# Substitutions in a nanobody designed against a PemK/MazF family toxin

Target, a type II toxin-antitoxin system PemK/MazF family toxin from Candidatus Microthrix sp. (possibly one domain of it): MIARGRIWWTRLDKVRPAVIVSSDDVCDLEFWQIHVAPITSAAWHEDFPASVPVRLVEVSSSSYVSTLDTQLVARSHLVEHIGQLSSVEMQAVDAALRSVLGL

Starting nanobody (VHH): QVQLQESGGGLVQAGSSLRLACAATGSIDDIIKMGWYRQAPGKQRGMVAIISSEEFISYADSVKGRFTISRDNAKNTVYLQMNSLKPEDTATYYCHARIVNDVGDQLIAEDYWGQGTQVTVSS

Structure prediction before any mutation:
Amino acid sequence: MIARGRIWWTRLDKVRPAVIVSSDDVCDLEFWQIHVAPITSAAWHEDFPASVPVRLVEVSSSSYVSTLDTQLVARSHLVEHIGQLSSVEMQAVDAALRSVLGL
Amino acid sequence: QVQLQESGGGLVQAGSSLRLACAATGSIDDIIKMGWYRQAPGKQRGMVAIISSEEFISYADSVKGRFTISRDNAKNTVYLQMNSLKPEDTATYYCHARIVNDVGDQLIAEDYWGQGTQVTVSS
Repeated sequence: MIARGRIWWTRLDKVRPAVIVSSDDVCDLEFWQIHVAPITSAAWHEDFPASVPVRLVEVSSSSYVSTLDTQLVARSHLVEHIGQLSSVEMQAVDAALRSVLGL
Repeated sequence: QVQLQESGGGLVQAGSSLRLACAATGSIDDIIKMGWYRQAPGKQRGMVAIISSEEFISYADSVKGRFTISRDNAKNTVYLQMNSLKPEDTATYYCHARIVNDVGDQLIAEDYWGQGTQVTVSS
């Protein structure tokens, strides 16, 4: 399912987890590309204000949505659905996106 | 075709250490995750440790603090350092990898399993 807040294994520079940040209206446009924000465990993210902590299933280490590194991808690069951010996590992503984009 | 080859199992006394290795060879574009599962007689195969492409690491509760998973990306190899081994760690340990390859114009993710290596911990 391709919808805002859904997490997919996504081919970017390599295959990594990413959360869909396109609106549901854009997700419904069958041939339109999708904006995603990658999810990483890199330690420097703990103090980075545009990095949003999230919990991935099966992961015991910290995970962060990188809102400064949003990328536009073809739908064919969405390899495998992993899950969905909670509403609280997605509200934090929304706030971070507004902040980094000056909205 | 992808093959997984495990090594490093054996018979040890409780409190000892072992290091397992698993090398992935063949047609490999992207590895989503690699890791170790174990199965004791009469039990279901269970996750022990997983390392994924962003170095996300997960451990079963029963091995946290004693086992460490790591990888060598240049060799597509993962290692499991098993310290403070207990008799309940006795099992066949299986390497697992989930690998994405281009097949035609599609990205296909598939699971691969090793043949298993026996770890036996005597009291």

The site centres on target strands bearing Trp9, Arg11, Val15, Arg16, Val79 and Glu80, with His77 in a helix and Lys14, Ser41 and the Glu58–Ser63 stretch in loops. Numbering is sequential along each chain and follows no antibody scheme.

All structures and outcomes here come from computation, and no affinity has been measured. Each step modifies the incumbent, the best design so far, and is compared with it.

## Step 1: D30E/K33D

In the binder's CDR1, Asp30 forms a salt bridge with target Arg11 and rests against Val15, while Lys33 grazes target Glu58. Predicted affinity decreases, and the starting design stays. The variant cannot be placed reliably. An aspartate at 33 might repel target Glu58, though the longer acid at 30 could also be responsible.

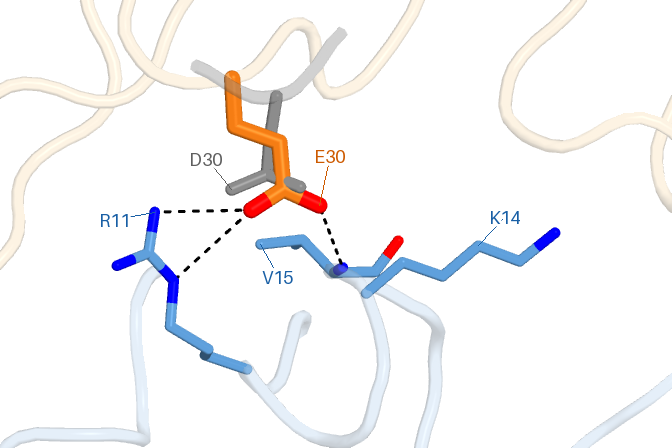
D30E beside target Arg11, Lys14 and Val15, with the old side chain gray, the new one orange and target residues blue. Throughout, dashed lines are the polar contacts of just the one model drawn; the text counts only contacts that most of the models share.

## Step 2: E55G

Binder Glu55, in CDR2, only brushes target Ser41. Replacing it is predicted to be harmful, so the glutamate stays. No dependable pose emerges, which so faint a contact does not explain. Glycine may loosen the loop or remove a useful charge near target Lys14 and Arg16.

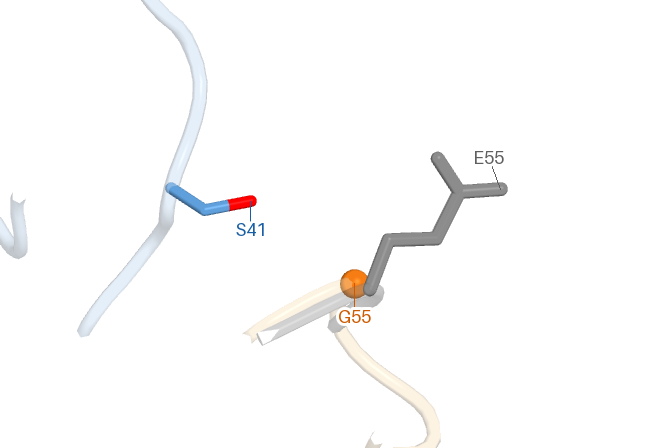
E55G with target Ser41.

## Step 3: Y59S

Further along CDR2, Tyr59 makes marginal contact with target Ser60. Predicted binding is essentially unchanged, and the incumbent is retained. Serine makes the same faint contact, suggesting that the tyrosine ring contributes little.

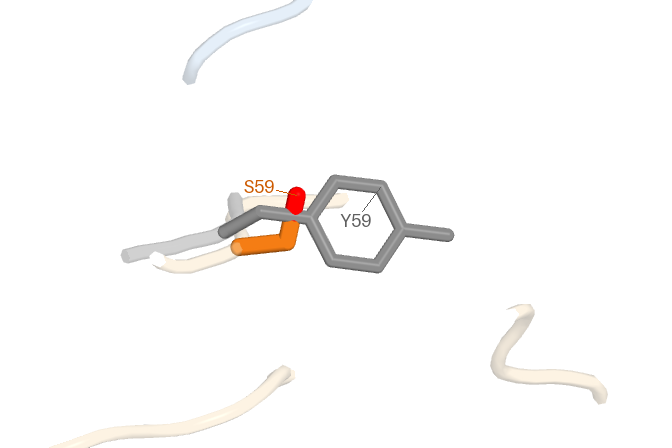
Y59S, with no target residue near enough to be drawn.

## Step 4: R98G/D102S

Both binder residues form salt bridges from CDR3, Arg98 with target Glu80 and Asp102 with target Arg11. Predicted affinity falls sharply, and the pair is dropped. The model finds no convincing pose. Lost charge pairing is a plausible cause, as is added flexibility from glycine, but the substitutions cannot be separated here.

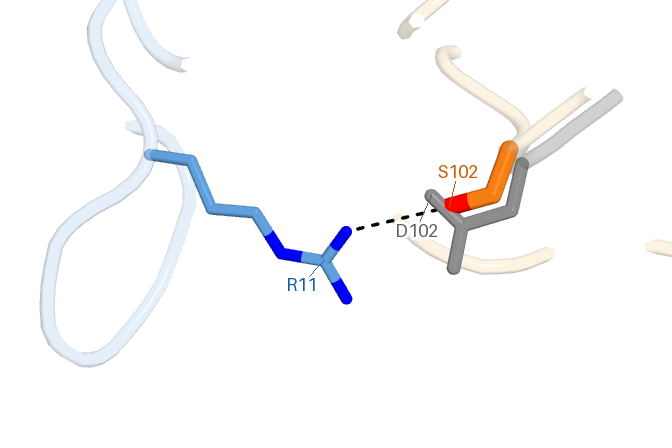
D102S with target Arg11.

## Step 5: A109P/E110P

Late in CDR3, Ala109 skims target Val79 and Glu80, and binder Glu110 has no consistent partner. The variant is predicted to bind far more weakly and is discarded. Its placement is uncertain. With so little direct contact at stake, the likely problem is conformational: consecutive prolines restrict the backbone and remove its amide hydrogens.

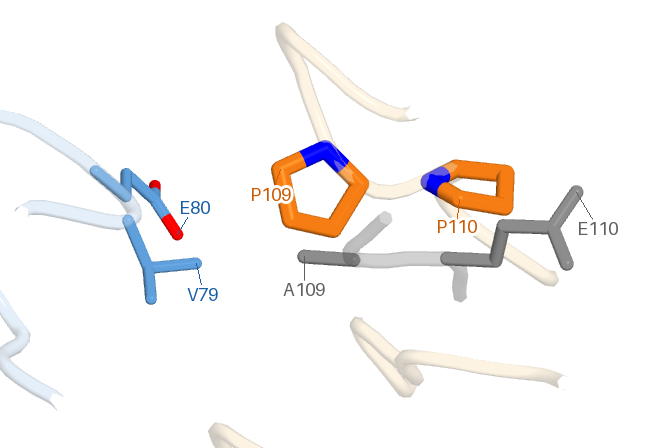
A109P/E110P with target Val79 and Glu80.

## Step 6: I57W

Ile57 in CDR2 hydrogen-bonds through its backbone to target Ser60. Predicted affinity increases, and the Trp57 variant becomes the incumbent.

Tryptophan lies against target Ser60 and Ser61, and the backbone pairing now extends to Ser61. Binder Ser58 trades its hydrogen bond to the target Glu58 backbone for one to Ser60, and binder Glu54 loses its bond to target Thr40. The broad indole probably covers this loop of small residues better than isoleucine does, steadying the paired backbones.

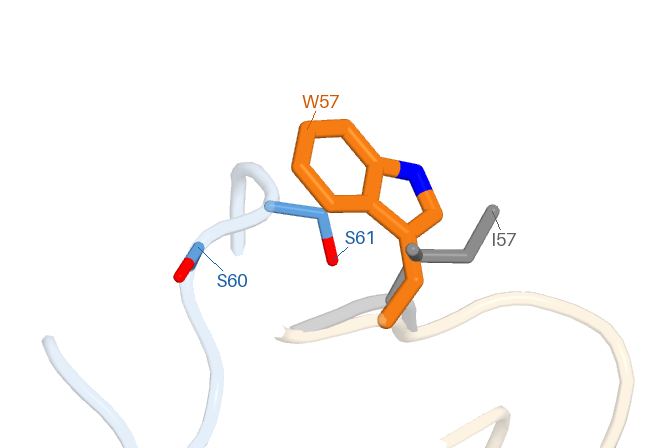
I57W with target Ser60 and Ser61.

## Step 7: E54D

In the incumbent, CDR2 Glu54 forms a salt bridge with target Lys14. With the shorter acid, predicted binding is reduced, so Glu54 stays. Yet aspartate pairs with both target Lys14 and Arg16, and its backbone hydrogen-bonds to Ser41. These contacts do not account for the result, a reminder that extra salt bridges need not improve a prediction.

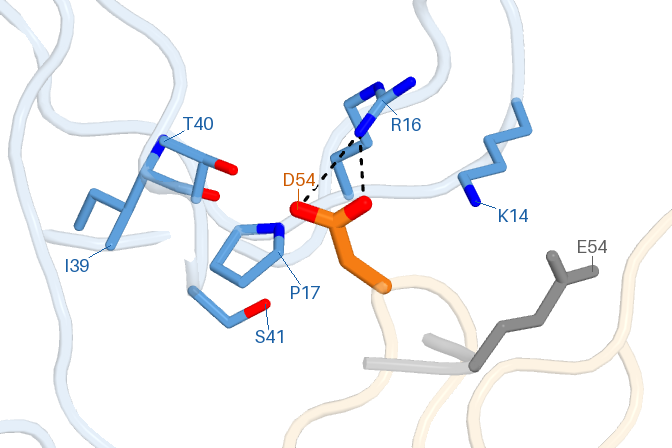
E54D among target Lys14, Arg16, Pro17, Ile39, Thr40 and Ser41.

## Step 8: S53K/D102S

CDR2 Ser53 sits against target Trp9 and hydrogen-bonds to Lys14 and the Val15 backbone, while CDR3 Asp102 pairs with target Arg11. Predicted affinity is lower, and neither substitution is kept.

Lys53 merely grazes target Lys14, and Ser102 has no stable partner. Binder Asp30 gives up target Arg11 for a bond to the Val15 backbone, and binder Ser52 leaves target Trp9. A long cation probably fits poorly where serine nestled near a target lysine, although the lost Arg11 bridges may also matter.

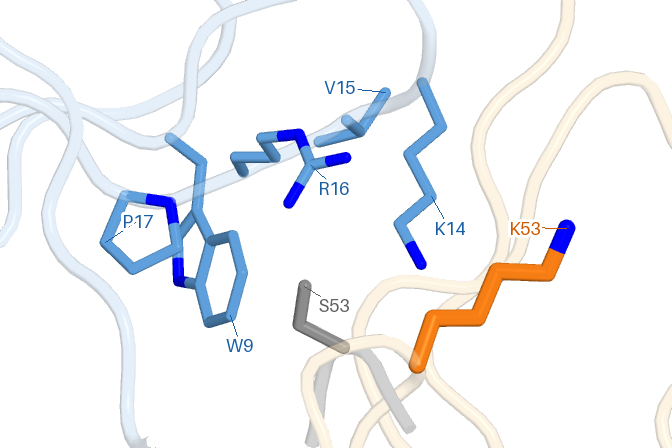
S53K with target Trp9, Lys14, Val15, Arg16 and Pro17.

## Step 9: S58D/L107V

CDR2 Ser58 touches target Val59 and hydrogen-bonds to Ser60, and CDR3 Leu107 lies across target Arg11, His77 and Val79. The combination is predicted to be harmful, leaving the incumbent in place.

Asp58 keeps the hydrogen bond but meets target Glu58, a like charge, and the shorter Val107 no longer reaches target His77. Binder Trp57 also loses its backbone pairing with target Ser61, and binder Val100 leaves target Val79. Repulsion, thinner packing or both could be responsible.

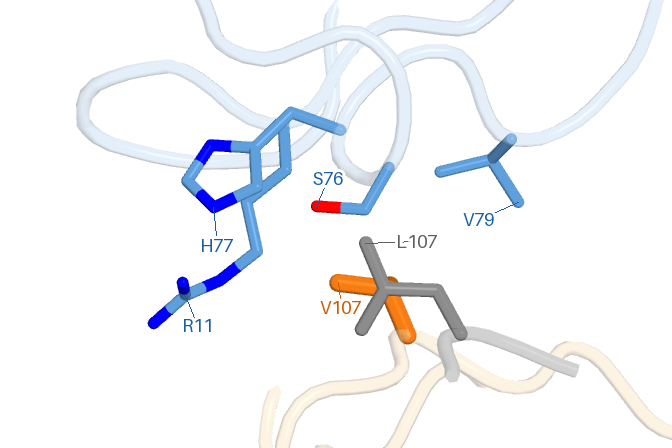
L107V with target Arg11, Ser76, His77 and Val79.

## Step 10: W57N/V100W

Binder Trp57 covers and pairs with target Ser60 and Ser61, while Val100 in CDR3 contacts target Val79. Predicted binding is greatly reduced, so both original residues remain. No trustworthy pose is obtained. Asparagine lacks the indole's surface, and a tryptophan at 100 may crowd the target strand, but their shares are unknown.

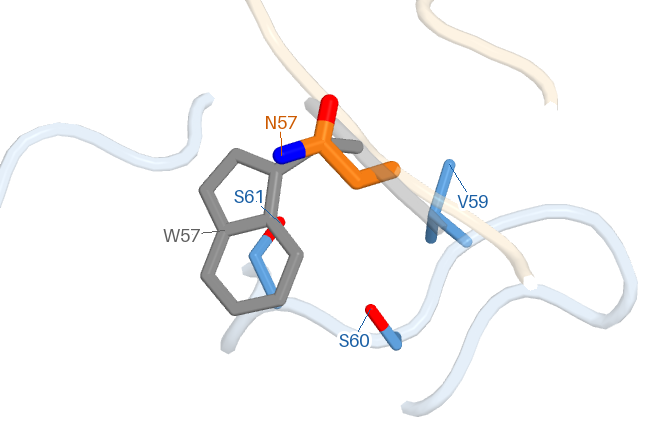
W57N with target Val59, Ser60 and Ser61.

## Step 11: S58K

Binder Ser58, against target Val59 and hydrogen-bonded to Ser60, is now changed alone. Predicted affinity decreases, and serine is retained. Lysine lies along target Glu58 and Val59, but forms no salt bridge and loses the Ser60 bond. Neither charge has helped at this position, which suggests a preference for a small, neutral side chain.

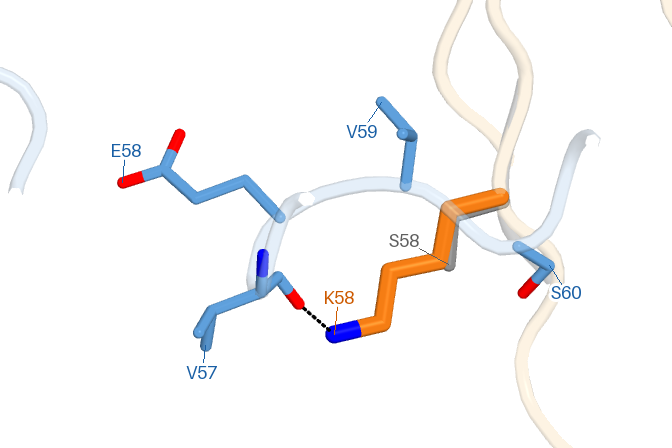
S58K with target Val57, Glu58, Val59 and Ser60.

## Step 12: Y59W/D102S

Binder Tyr59 has only a glancing contact with target Ser60, whereas binder Asp102 forms a salt bridge with target Arg11. Predicted affinity is higher, and both substitutions join Trp57 in the new incumbent.

Trp59 rests on target Ser60 and hydrogen-bonds to it through the backbone, while Ser102 just brushes target Arg11. Binder Ser58 returns from target Ser60 to the Glu58 backbone, binder Ile32 gains target Val15, and binder Leu107 loses target His77. Fuller coverage of the serine loop is a likely benefit, though neither substitution is isolated. The Asp102 salt bridge appears dispensable in this setting.

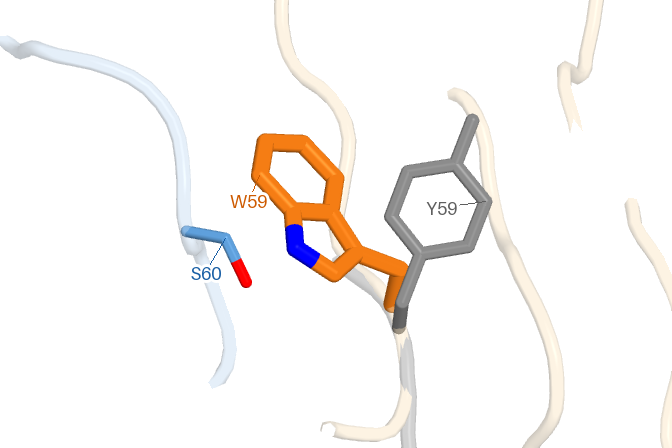
Y59W with target Ser60.

## Step 13: W57I/W59Y

These substitutions restore the starting CDR2 while keeping Ser102. Binder Trp57 pairs with the backbone of target Ser60 and Ser61, and Trp59 leans on Ser60. Predicted affinity drops steeply, and the tryptophans stay.

Ile57 bonds only to target Ser60, and Tyr59 is marginal again. Binder Ser53 leaves target Trp9, and binder Glu55 loses target Arg16 and the Ser41 backbone, with binder Glu54 taking over Arg16. The tryptophans together seem to seat the whole loop, and Ser102 cannot sustain the gain without them.

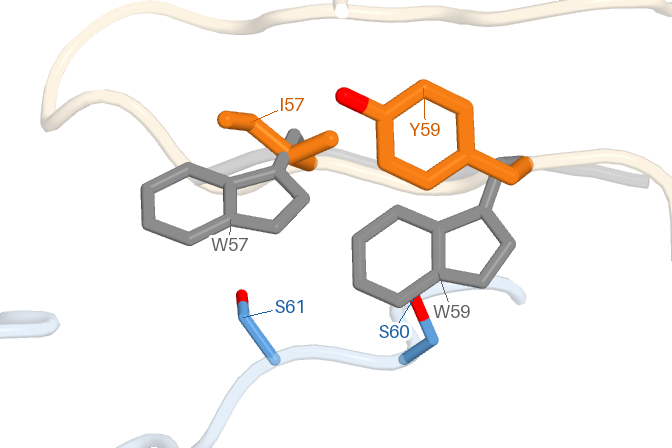
W57I/W59Y with target Ser60 and Ser61.

## Step 14: I32Y/S52M

Ile32 in CDR1 contacts target Trp9 and Val15, and Ser52 in CDR2 also meets Trp9. The variant is predicted to bind more tightly and becomes the incumbent.

Tyr32 keeps those contacts, extends to target Val79 and hydrogen-bonds to Glu80. Met52 spans target Trp9 and Val59. Binder Lys33 now lies against target Trp9 and gains a salt bridge with Glu80, although binder Phe56 loses target Leu56 and binder Leu107 loses target Val79. The larger side chains probably fill space around the target's indole, with the tyrosine hydroxyl suiting the acidic rim. The credit belongs to the pair.

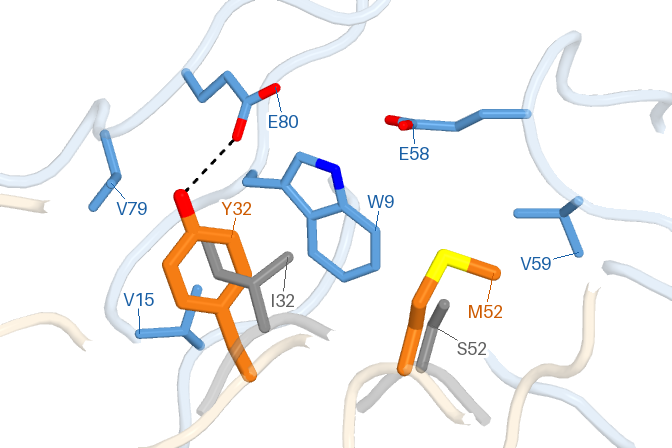
I32Y/S52M with target Trp9, Val15, Glu58, Val59, Val79 and Glu80.

## Step 15: S58Q/R98I

Binder Ser58 hydrogen-bonds to the backbone of target Glu58, and binder Arg98 pairs with target Glu80. The substitutions are predicted to be very harmful, and the incumbent stands. The variant has no reliable pose. Glutamine may be too long for position 58, and isoleucine cannot complement an acid. As in step 4, a large predicted loss accompanies removal of Arg98, but again with a second substitution present.

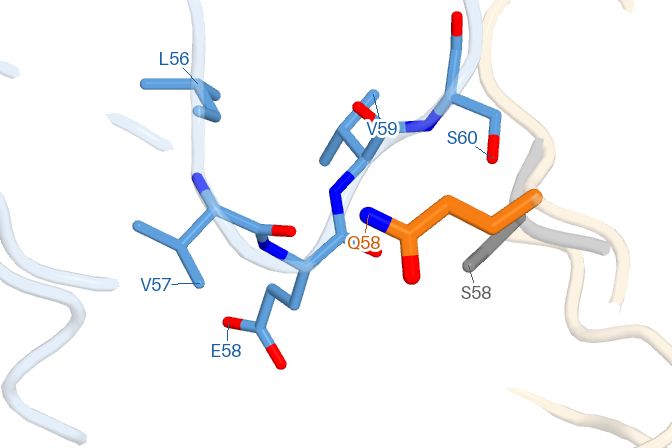
S58Q, laid onto the earlier design's pose, with target Leu56, Val57, Glu58, Val59 and Ser60.

## Step 16: W57I/W59Y

The reversion is repeated with Tyr32 and Met52 present, the binder's tryptophans still engaging target Ser60 and Ser61. Predicted binding is reduced, so they are kept.

Ile57 retains a bond to target Ser60 but loses the backbone pairing, Tyr59 makes only faint contact, and binder Glu55 loses its salt bridge with target Lys14. The penalty is smaller than in step 13, perhaps because the packing around target Trp9 offers independent support.

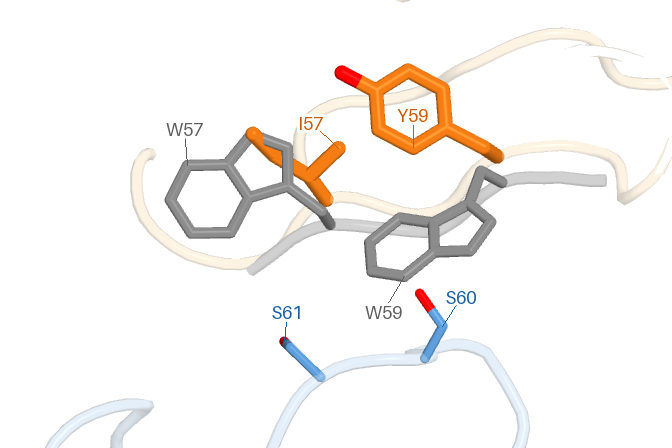
W57I/W59Y with target Ser60 and Ser61.

## Step 17: Y32H/K33S

In CDR1, Tyr32 contacts target Trp9, Val15 and Val79 and hydrogen-bonds to Glu80. Binder Lys33 lies along target Trp9 and bridges Glu58 and Glu80. Predicted affinity is far lower, and the pair is not adopted. The model cannot position the variant with confidence. Histidine is shorter and more polar than tyrosine, and serine lacks lysine's reach and charge, so both packing and charge pairing probably suffer.

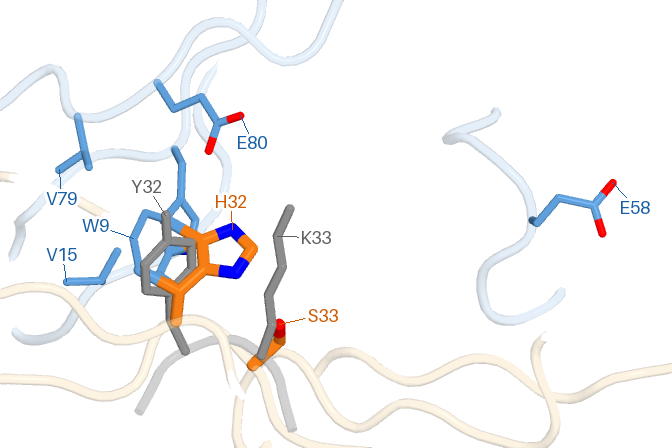
Y32H/K33S with target Trp9, Val15, Glu58, Val79 and Glu80.

## The best design and what the target wants

The best design is the incumbent from step 14, carrying I32Y/S52M/I57W/Y59W/D102S. Its interface is modelled with confidence, and its predicted affinity is far higher than that of the start.

Final nanobody: QVQLQESGGGLVQAGSSLRLACAATGSIDDIYKMGWYRQAPGKQRGMVAIIMSEEFWSWADSVKGRFTISRDNAKNTVYLQMNSLKPEDTATYYCHARIVNSVGDQLIAEDYWGQGTQVTVSS

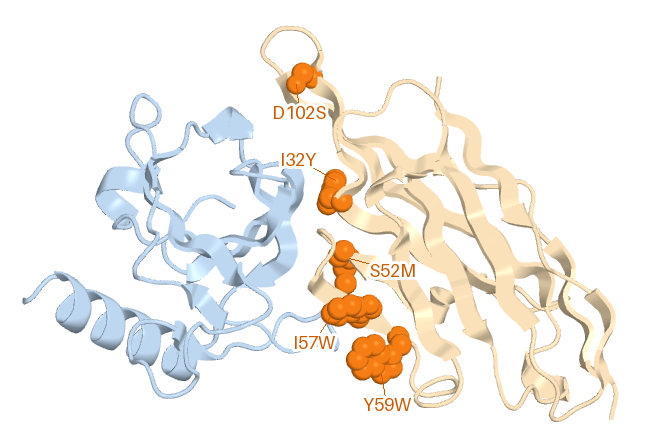
The final complex, with the target pale blue, the binder pale orange and side chains that differ from the start as orange spheres.

The predictions favor large aromatics at binder positions 57 and 59, covering target Ser60 and Ser61 alongside backbone hydrogen bonds, with a small serine between them. Only Trp57 showed its benefit as a single substitution. Around target Trp9, they favor fuller nonpolar packing from binder Tyr32 and Met52, with a compact Ser53. Binder Phe56, never varied, nestles among target Pro17, Ile39 and Val59, while binder Val100 and Leu107 add nonpolar contact near target Val79 and His77.

The favored charges are basic at binder 33 and 98, facing the target's acids, and glutamate at 54 and 55, near target Lys14 and Arg16. An acid at binder 102 appears optional.

The predictions argue against shortening Glu54, putting glycine at 55 or putting lysine at 58. Less certainly, since these came in pairs, they disfavor other long or charged residues at 53 and 58, loss of the positive charge at 33 or 98, and consecutive prolines in CDR3.